The target is the putative toxin RelE3 from Crenothrix polyspora.

Target sequence: MPQIIYSDQSNRDLARLSEFMAKIEPTLRSRVVITIVNAIERLKIFPEIAKPSQDKKYQHMRELFIPFGAAGYAALYEYQEKTDTILIASIRHVREAGYKLNQ

Starting nanobody, numbered sequentially along the chain: EVKLVESGGGLVQPGGSLRLSCAASGSSERILLMGWYRQTPGKQRDLVADIHTIGLANYGDSVKGRFTISRDNTKNTVYLQMNSLKPEDTAVYYCYGQSSGFDEYWGQGTQVTVSS

The predicted pose of the binder on its target:
Amino acid sequence: MPQIIYSDQSNRDLARLSEFMAKIEPTLRSRVVITIVNAIERLKIFPEIAKPSQDKKYQHMRELFIPFGAAGYAALYEYQEKTDTILIASIRHVREAGYKLNQ
Amino acid sequence: EVKLVESGGGLVQPGGSLRLSCAASGSSERILLMGWYRQTPGKQRDLVADIHTIGLANYGDSVKGRFTISRDNTKNTVYLQMNSLKPEDTAVYYCYGQSSGFDEYWGQGTQVTVSS
Repeated sequence: MPQIIYSDQSNRDLARLSEFMAKIEPTLRSRVVITIVNAIERLKIFPEIAKPSQDKKYQHMRELFIPFGAAGYAALYEYQEKTDTILIASIRHVREAGYKLNQ
Repeated sequence: EVKLVESGGGLVQPGGSLRLSCAASGSSERILLMGWYRQTPGKQRDLVADIHTIGLANYGDSVKGRFTISRDNTKNTVYLQMNSLKPEDTAVYYCYGQSSGFDEYWGQGTQVTVSS
């Protein structure tokens, strides 16, 4: 089964996203993180289930949609077949303008 | 089922340090979030700190900078290093866990007493 690796950016994204939801309702902090990690863990079984990213800068990556309430999150990832590794590059809320890569 | 076992509590003087440990055993469910709450008599349990399997940690405001949470995922064990202890830190400390299925687990609690 593939190994999942969270980039430094994706860890910062999880902190930002969970903290935003915690300001609305404190119990949502853990629910956001657990929901996102659960969805990402399913990539171990189906590493190429998500469609390729429509962002021209990230055409070699895939974008996993993660439902949450009336909206959701998206995780930008790459399956590296040679090393059997899933790299989680960035995570965003679907209403955000884009991913916070290259910071 | 999942069982949480705490250790490391006790009596310490103000300004001292203690290290708490909590090990999770049982159940095939993954315990994604582990941490500590504390409770004084007549009050609700308050978050002290928690940490996710991916390393994301969160702290209560009253302990930031004094307490450090860490986790060994291979042992399903969480640690709380408590430095610069104050009498206000006196409480029963409960280990807490939340699974991928959102089930919550609690330890039996360990007493921490900070007194001169």

Every structure and binding outcome here is a computational prediction, and none comes from an experiment.

## Candidate 1: H52L

Q: What does H52L, in the nanobody's CDR2, do to the starting design?

A: It gives a predicted gain. H52 lies against V33 and V37 on a target helix, while leucine touches only V33. The benefit probably comes from chemistry, since a nonpolar side chain suits this greasy surface better than a polar ring. This candidate becomes the reference, the design that new mutations are made on and compared with.

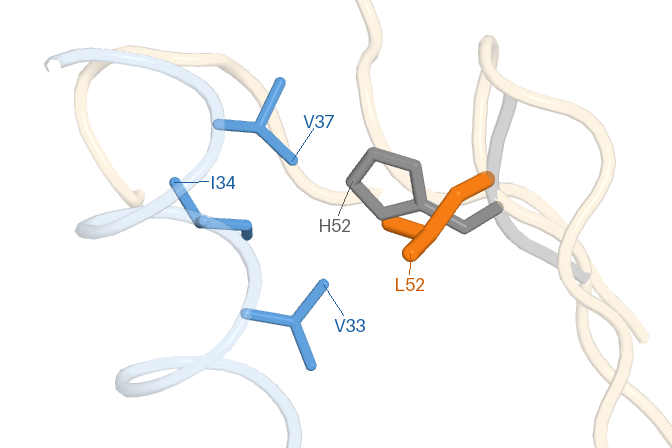
H52L near target V33, I34 and V37, with the old side chain gray, the new one orange and target residues blue. Here and below, any dashes link polar atoms that lie close in one sampled model; only those that persist from model to model count as bonds in the text.

## Candidate 2: L32R+L52F+Q98I

Q: How does L32R+L52F+Q98I, one mutation in each CDR, fare?

A: It is expected to be a much stronger binder. R32 keeps leucine's contact with target I34, reaches V37 and hydrogen bonds to N38. F52 spreads beyond target V33 to S30 and I34. I98 stays against I34 but gives up glutamine's hydrogen bond to target S30, and the binder's R30 loses a salt bridge to target E41.

Broader coverage of the helix may outweigh those losses, though no single mutation can take the credit. All three carry forward in the new reference.

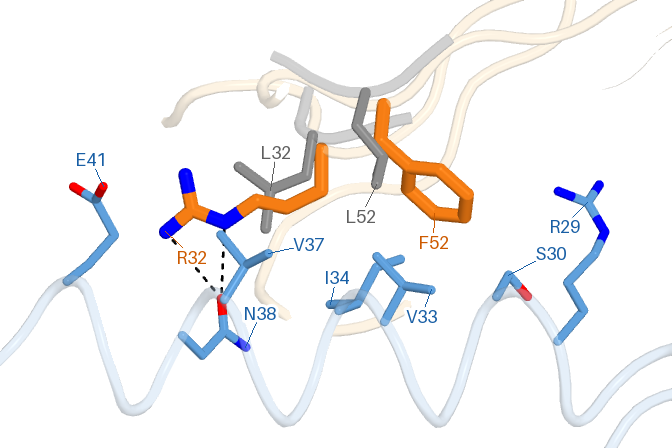
L32R and L52F beside target S30, V33, I34, V37 and N38.

## Candidate 3: F52N

Q: What happens with F52N in CDR2?

A: The result is a large predicted loss. F52 covers target S30, V33 and I34, and with asparagine there the nanobody cannot be placed reliably. A small polar amide is probably a poor substitute for a broad hydrophobic ring. The reference keeps F52.

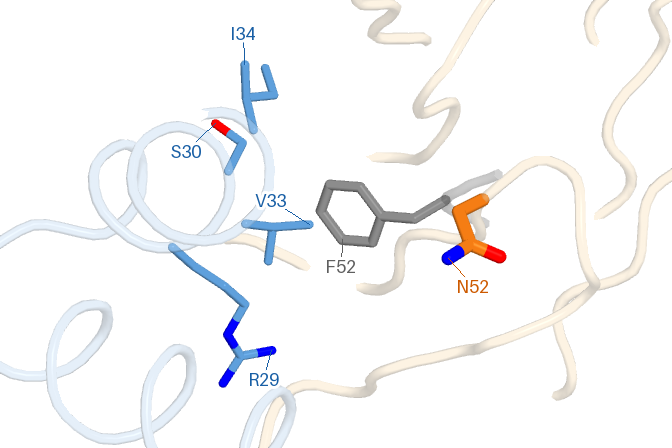
F52N with target R29, S30, V33 and I34.

## Candidate 4: A57T

Q: Does A57T, further along CDR2, affect binding?

A: Predicted binding is essentially unchanged. Neither alanine nor threonine makes lasting contact with the target, so the added hydroxyl and methyl seem to have nothing there to engage. A57 stays.

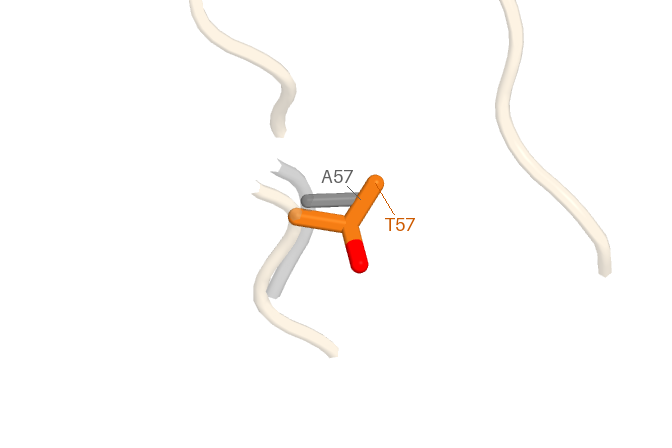
A57T, with no target residue near enough to draw.

## Candidate 5: I98F+S99N+F102Y

Q: What comes of I98F+S99N+F102Y, all in CDR3?

A: The trio is predicted to diminish binding sharply. Position 98 still meets target I34, and 99 still only grazes it. Y102 keeps phenylalanine's contacts with target R31 and I34 and adds a hydrogen bond to T35. These contacts do not explain the drop, though crowding around I34 is possible. The reference stands.

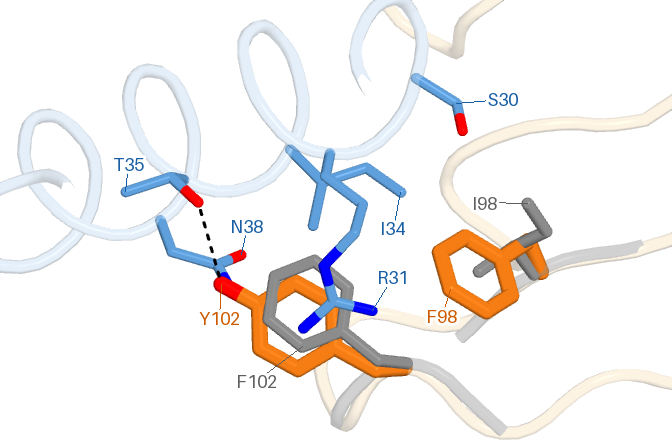
F102Y and I98F around target R31, I34 and T35.

## Candidate 6: R32S+I54V+N58L

Q: Where does R32S+I54V+N58L, spanning CDR1 and CDR2, leave the design?

A: This combination is predicted to boost binding. S32 touches only target I34, giving up arginine's contact with V37 and its hydrogen bond to N38. V54 meets target Y6, on a strand, and V37, just as isoleucine does. L58 takes over from asparagine against target R29.

Leucine may suit the hydrocarbon stem of R29, and serine is less costly to hold still than arginine, but the contributions cannot be separated. This is the new reference.

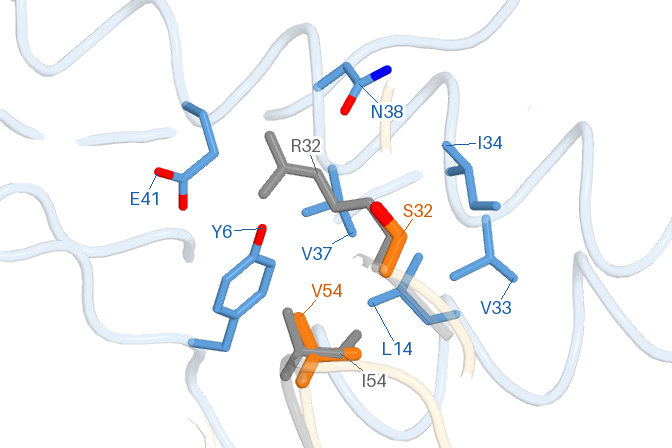
I54V and R32S near target Y6, I34, V37 and N38.

## Candidate 7: L58Q+S100N+F102L

Q: What is the effect of L58Q+S100N+F102L, in CDR2 and CDR3?

A: A weaker binder is expected. Q58 remains against target R29, and N100 preserves the hydrogen bond to target N38, which runs through the backbone. L102 holds on to target I34 but loses the ring's contact with R31. That lost cover is a plausible cause, although either of the other mutations could contribute. None is kept.

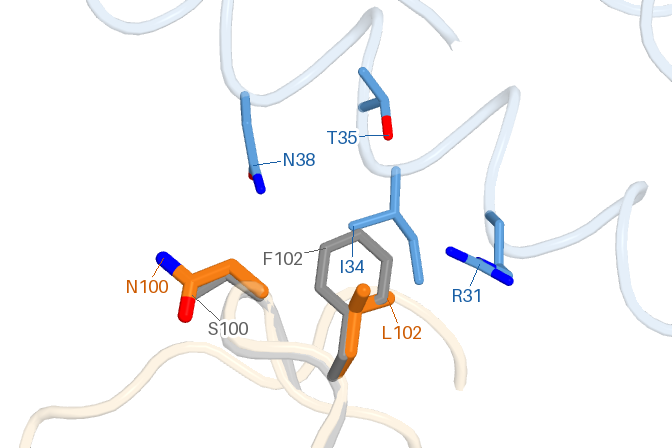
F102L and S100N alongside target R31, I34, T35 and N38.

## Candidate 8: F52H+L56Q+S100A

Q: How does the nanobody respond to F52H+L56Q+S100A, again in CDR2 and CDR3?

A: It suffers a large predicted loss, and its pose shifts. F52 spans target R29, S30, V33 and I34, whereas H52 sits by V37 and hydrogen bonds to N38. Q56 keeps leucine's contact with target L14, drops A15, picks up Y6 and V37, and hydrogen bonds to N11. A100 lacks serine's backbone bond to N38.

The binder's L33 moves onto target S30, V33 and I34, while its V54 and L58 leave Y6 and R29. The new polar bonds apparently cannot repay the disrupted hydrophobic fit, and the reference holds.

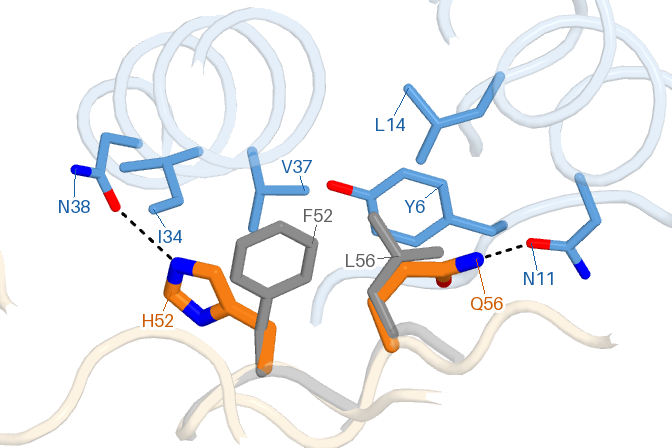
L56Q and F52H with target Y6, N11, L14, V37 and N38, the old binder laid onto the new pose.

## Candidate 9: V54G+S99D+F102V

Q: What does V54G in CDR2 do together with S99D+F102V in CDR3?

A: The set is predicted to diminish binding greatly, and no trustworthy pose emerges. Glycine removes the side chain that meets target Y6 and V37, valine shrinks the one covering R31 and I34, and aspartate puts a charge where serine brushes I34. Any of these could be responsible, and all are dropped.

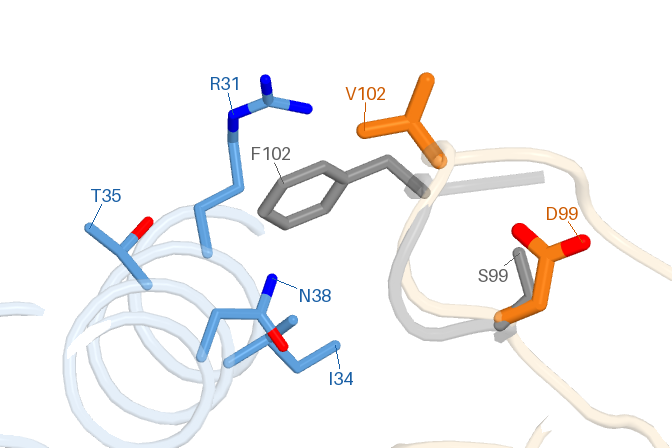
F102V and S99D near target R31 and I34, with the variant laid onto the earlier design's pose.

## Candidate 10: S32M+D50S+V54F

Q: How does S32M+D50S+V54F, in CDR1 and CDR2, compare with the reference?

A: It is expected to be a far weaker binder. M32 adds target V37 to its I34 contact, F54 adds L14 to Y6 and V37, and the binder's L47 reaches target R29. However, S50 cannot replace the salt bridge from D50 to R29. F52 also loses target S30, and L56 loses A15.

The missing charge pair may be costly, or the bulkier side chains may displace their neighbours. The reference is unchanged.

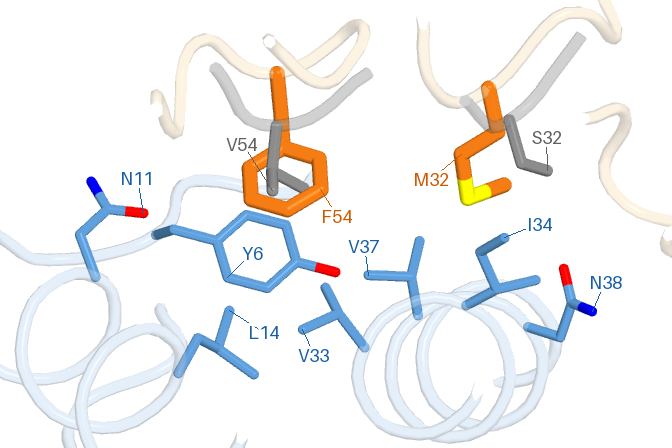
V54F and S32M among target Y6, L14, I34 and V37.

## Candidate 11: F52L+I98E+S100L

Q: What follows from F52L in CDR2 with I98E+S100L in CDR3?

A: A large predicted loss follows, with no dependable placement on the target. The mutations remove the ring over target R29, S30, V33 and I34, put a charge where I98 meets I34, and add bulk by the backbone bond to N38. Leucine at 52 supports a pose in candidate 1, so the CDR3 changes may share the blame. None carries forward.

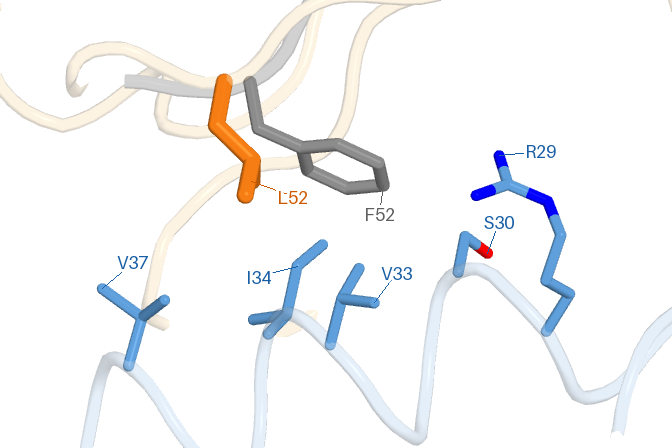
F52L facing target R29, S30, V33, I34 and V37.

## Candidate 12: S32T+L56M+L58V

Q: What does S32T+L56M+L58V bring to CDR1 and CDR2?

A: It brings a predicted loss. T32 touches target V37 as well as I34, M56 keeps leucine's partners L14 and A15, and V58 stays by target R29. Elsewhere, F52 slips off target I34, and the binder's R30 comes close to target K44, pairing two positive charges. These indirect effects may explain the decline, and the reference remains.

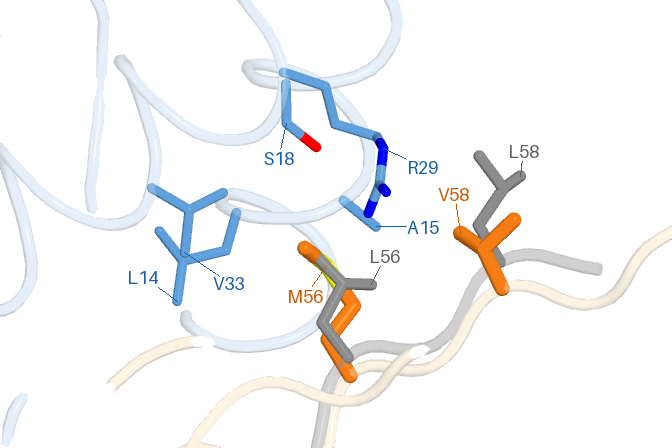
L56M and L58V next to target L14, A15, S18 and R29.

## Candidate 13: S32N

Q: What does S32N do by itself in CDR1?

A: It makes no real difference to predicted binding. Asparagine touches target I34 as serine does, suggesting that either compact polar residue fits here. The reference retains S32.

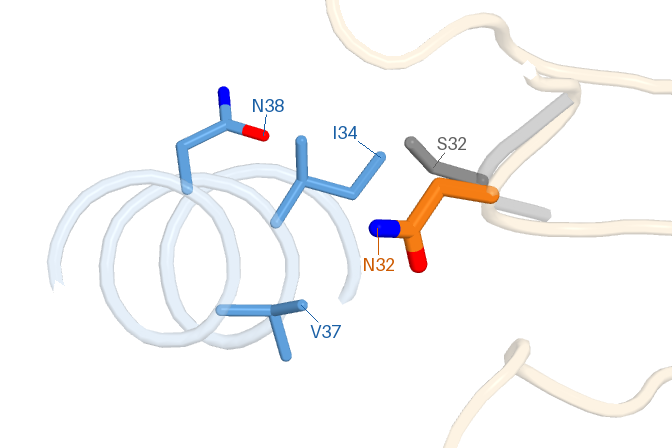
S32N close to target I34, V37 and N38.

## Candidate 14: S32Y

Q: And what about S32Y at the same position?

A: Tyrosine is predicted to diminish binding severely. It keeps the contact with target I34, leans against N38 and hydrogen bonds to it, so the contacts alone do not account for the result. Long, flexible arginine is accommodated here in candidate 2, so the rigid ring may be what fits badly. S32 stays.

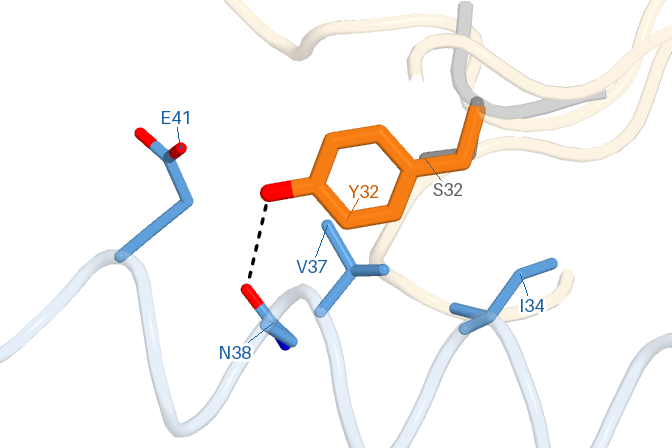
S32Y with target I34, V37, N38 and E41.

## Candidate 15: V54I+L58S+I98Q

Q: How does V54I+L58S+I98Q, in CDR2 and CDR3, turn out?

A: Predicted binding stays about level. I54 meets target Y6 and V37 as valine does. S58 swaps leucine's nonpolar contact with target R29 for a hydrogen bond, and Q98 touches target I34 while restoring the hydrogen bond to S30. Positions 58 and 98 seem to accept polar residues that find partners, although opposing effects could be cancelling. The reference is kept.

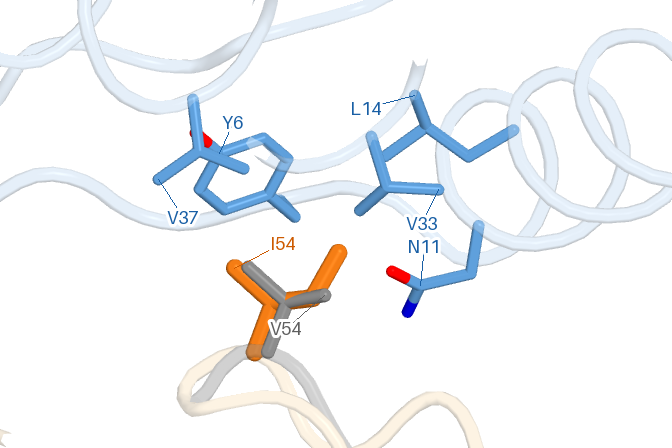
V54I near target Y6, L14, V33 and V37.

## Candidate 16: S32T+L56P+S100P

Q: What results from S32T+L56P+S100P, spread over all three CDRs?

A: The candidate is expected to be a much weaker binder, and it settles in a shifted pose. T32 has no lasting hold on target I34, and F52 loses that residue too. P56 keeps target A15 but not L14. P100 only skims target N38, without serine's backbone hydrogen bond.

Proline restricts the backbone and has no amide hydrogen to donate, so both loops may be distorted. These mutations are set aside.

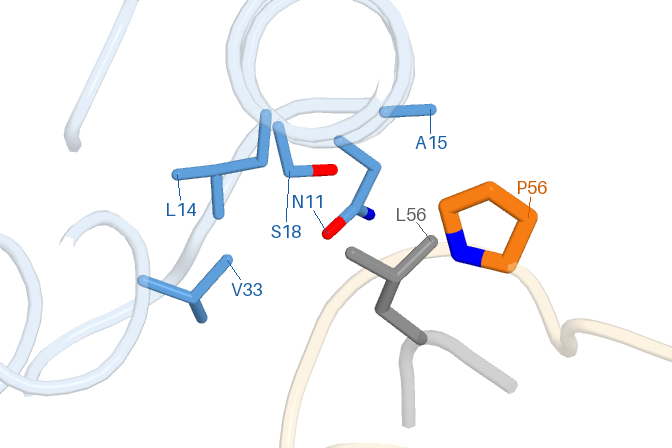
L56P beside target N11, L14, A15 and S18.

## Candidate 17: L33D+L58I+F102R

Q: How does the design fare with L33D+L58I+F102R, also one per CDR?

A: The predicted loss is large, and the binding pose becomes uncertain. In the reference, the binder's L33 lightly brushes target R29 and S30, L58 rests against R29, and F102 covers R31 and I34. Arginine at 102 could repel target R31, while aspartate at 33 might unsettle the nanobody's own loop. Neither idea is tested in isolation, and the reference stands.

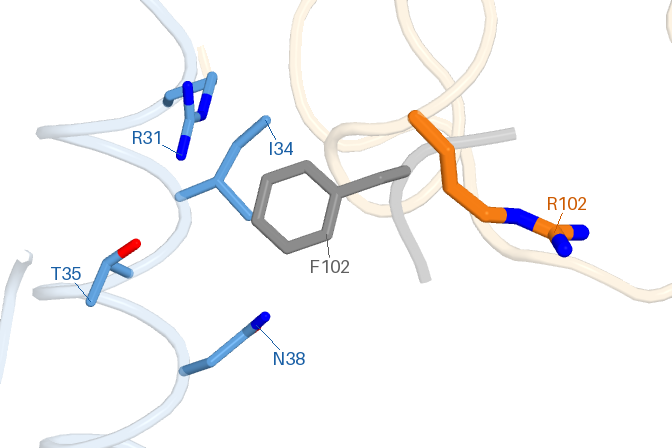
F102R with target R31, I34, T35 and N38.

## Candidate 18: F102L

Q: What does F102L do alone in CDR3?

A: It is predicted to diminish binding. Leucine still reaches target R31 and I34, but it presumably covers them less well than a flat ring, which can also interact with arginine's charged group. This mutation could therefore account for much of the loss in candidate 7. F102 stays.

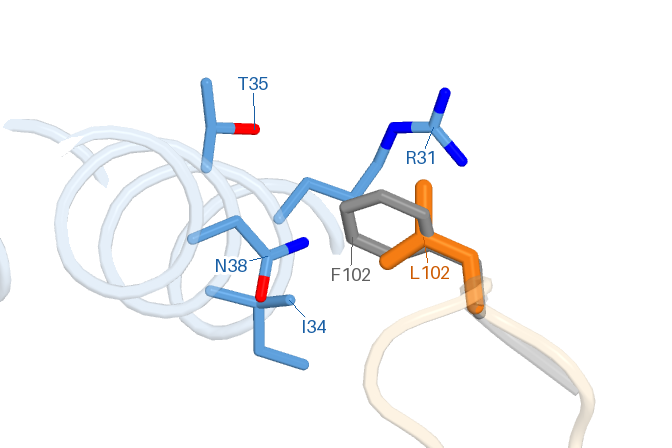
F102L against target R31 and I34, with T35 and N38 nearby.

## The best design and what RelE3 wants

The best design is candidate 6, which differs from the start by L32S+H52F+I54V+N58L+Q98I. It is expected to be a much stronger binder than the starting nanobody, and its interface is modelled with confidence.

Final sequence: EVKLVESGGGLVQPGGSLRLSCAASGSSERISLMGWYRQTPGKQRDLVADIFTVGLALYGDSVKGRFTISRDNTKNTVYLQMNSLKPEDTAVYYCYGISSGFDEYWGQGTQVTVSS

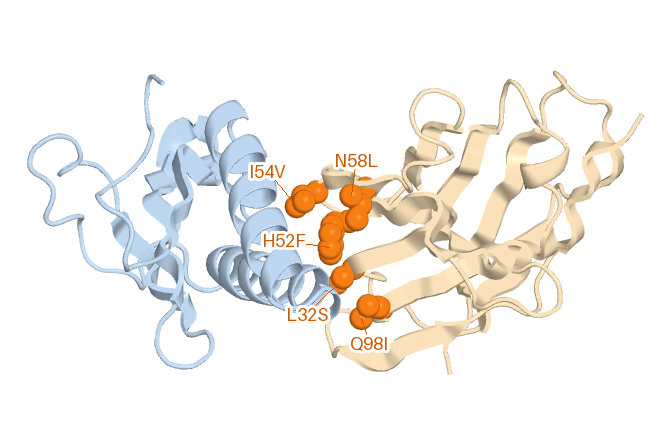
The final complex, with the target pale blue, the binder pale orange and side chains that differ from the start as orange spheres.

The predictions favor hydrophobic cover for the target helix running from R29 to N38, especially around I34. Single mutations give the clearest evidence at binder positions 52 and 102. Position 52 does better with nonpolar side chains, and the best design has phenylalanine there, across target R29, S30, V33 and I34. At 102, phenylalanine outperforms leucine over target R31 and I34.

The supporting positions are tested only in combinations. The favored arrangement has valine or isoleucine at 54 against target Y6 and V37, leucine at 56 against L14 and A15, a salt bridge from D50 to target R29, and a backbone hydrogen bond from S100 to target N38. There appears to be more freedom at 58 (leucine or serine) and 98 (isoleucine or glutamine), while 32 does equally well with serine or asparagine.

The predictions argue against asparagine at 52 and tyrosine at 32. More tentatively, they discourage prolines at 56 and 100, and new charges at 33, 98, 99 or 102. An extra hydrogen bond is not reason enough to keep a mutation, since several candidates gain one and are still predicted to bind far more weakly.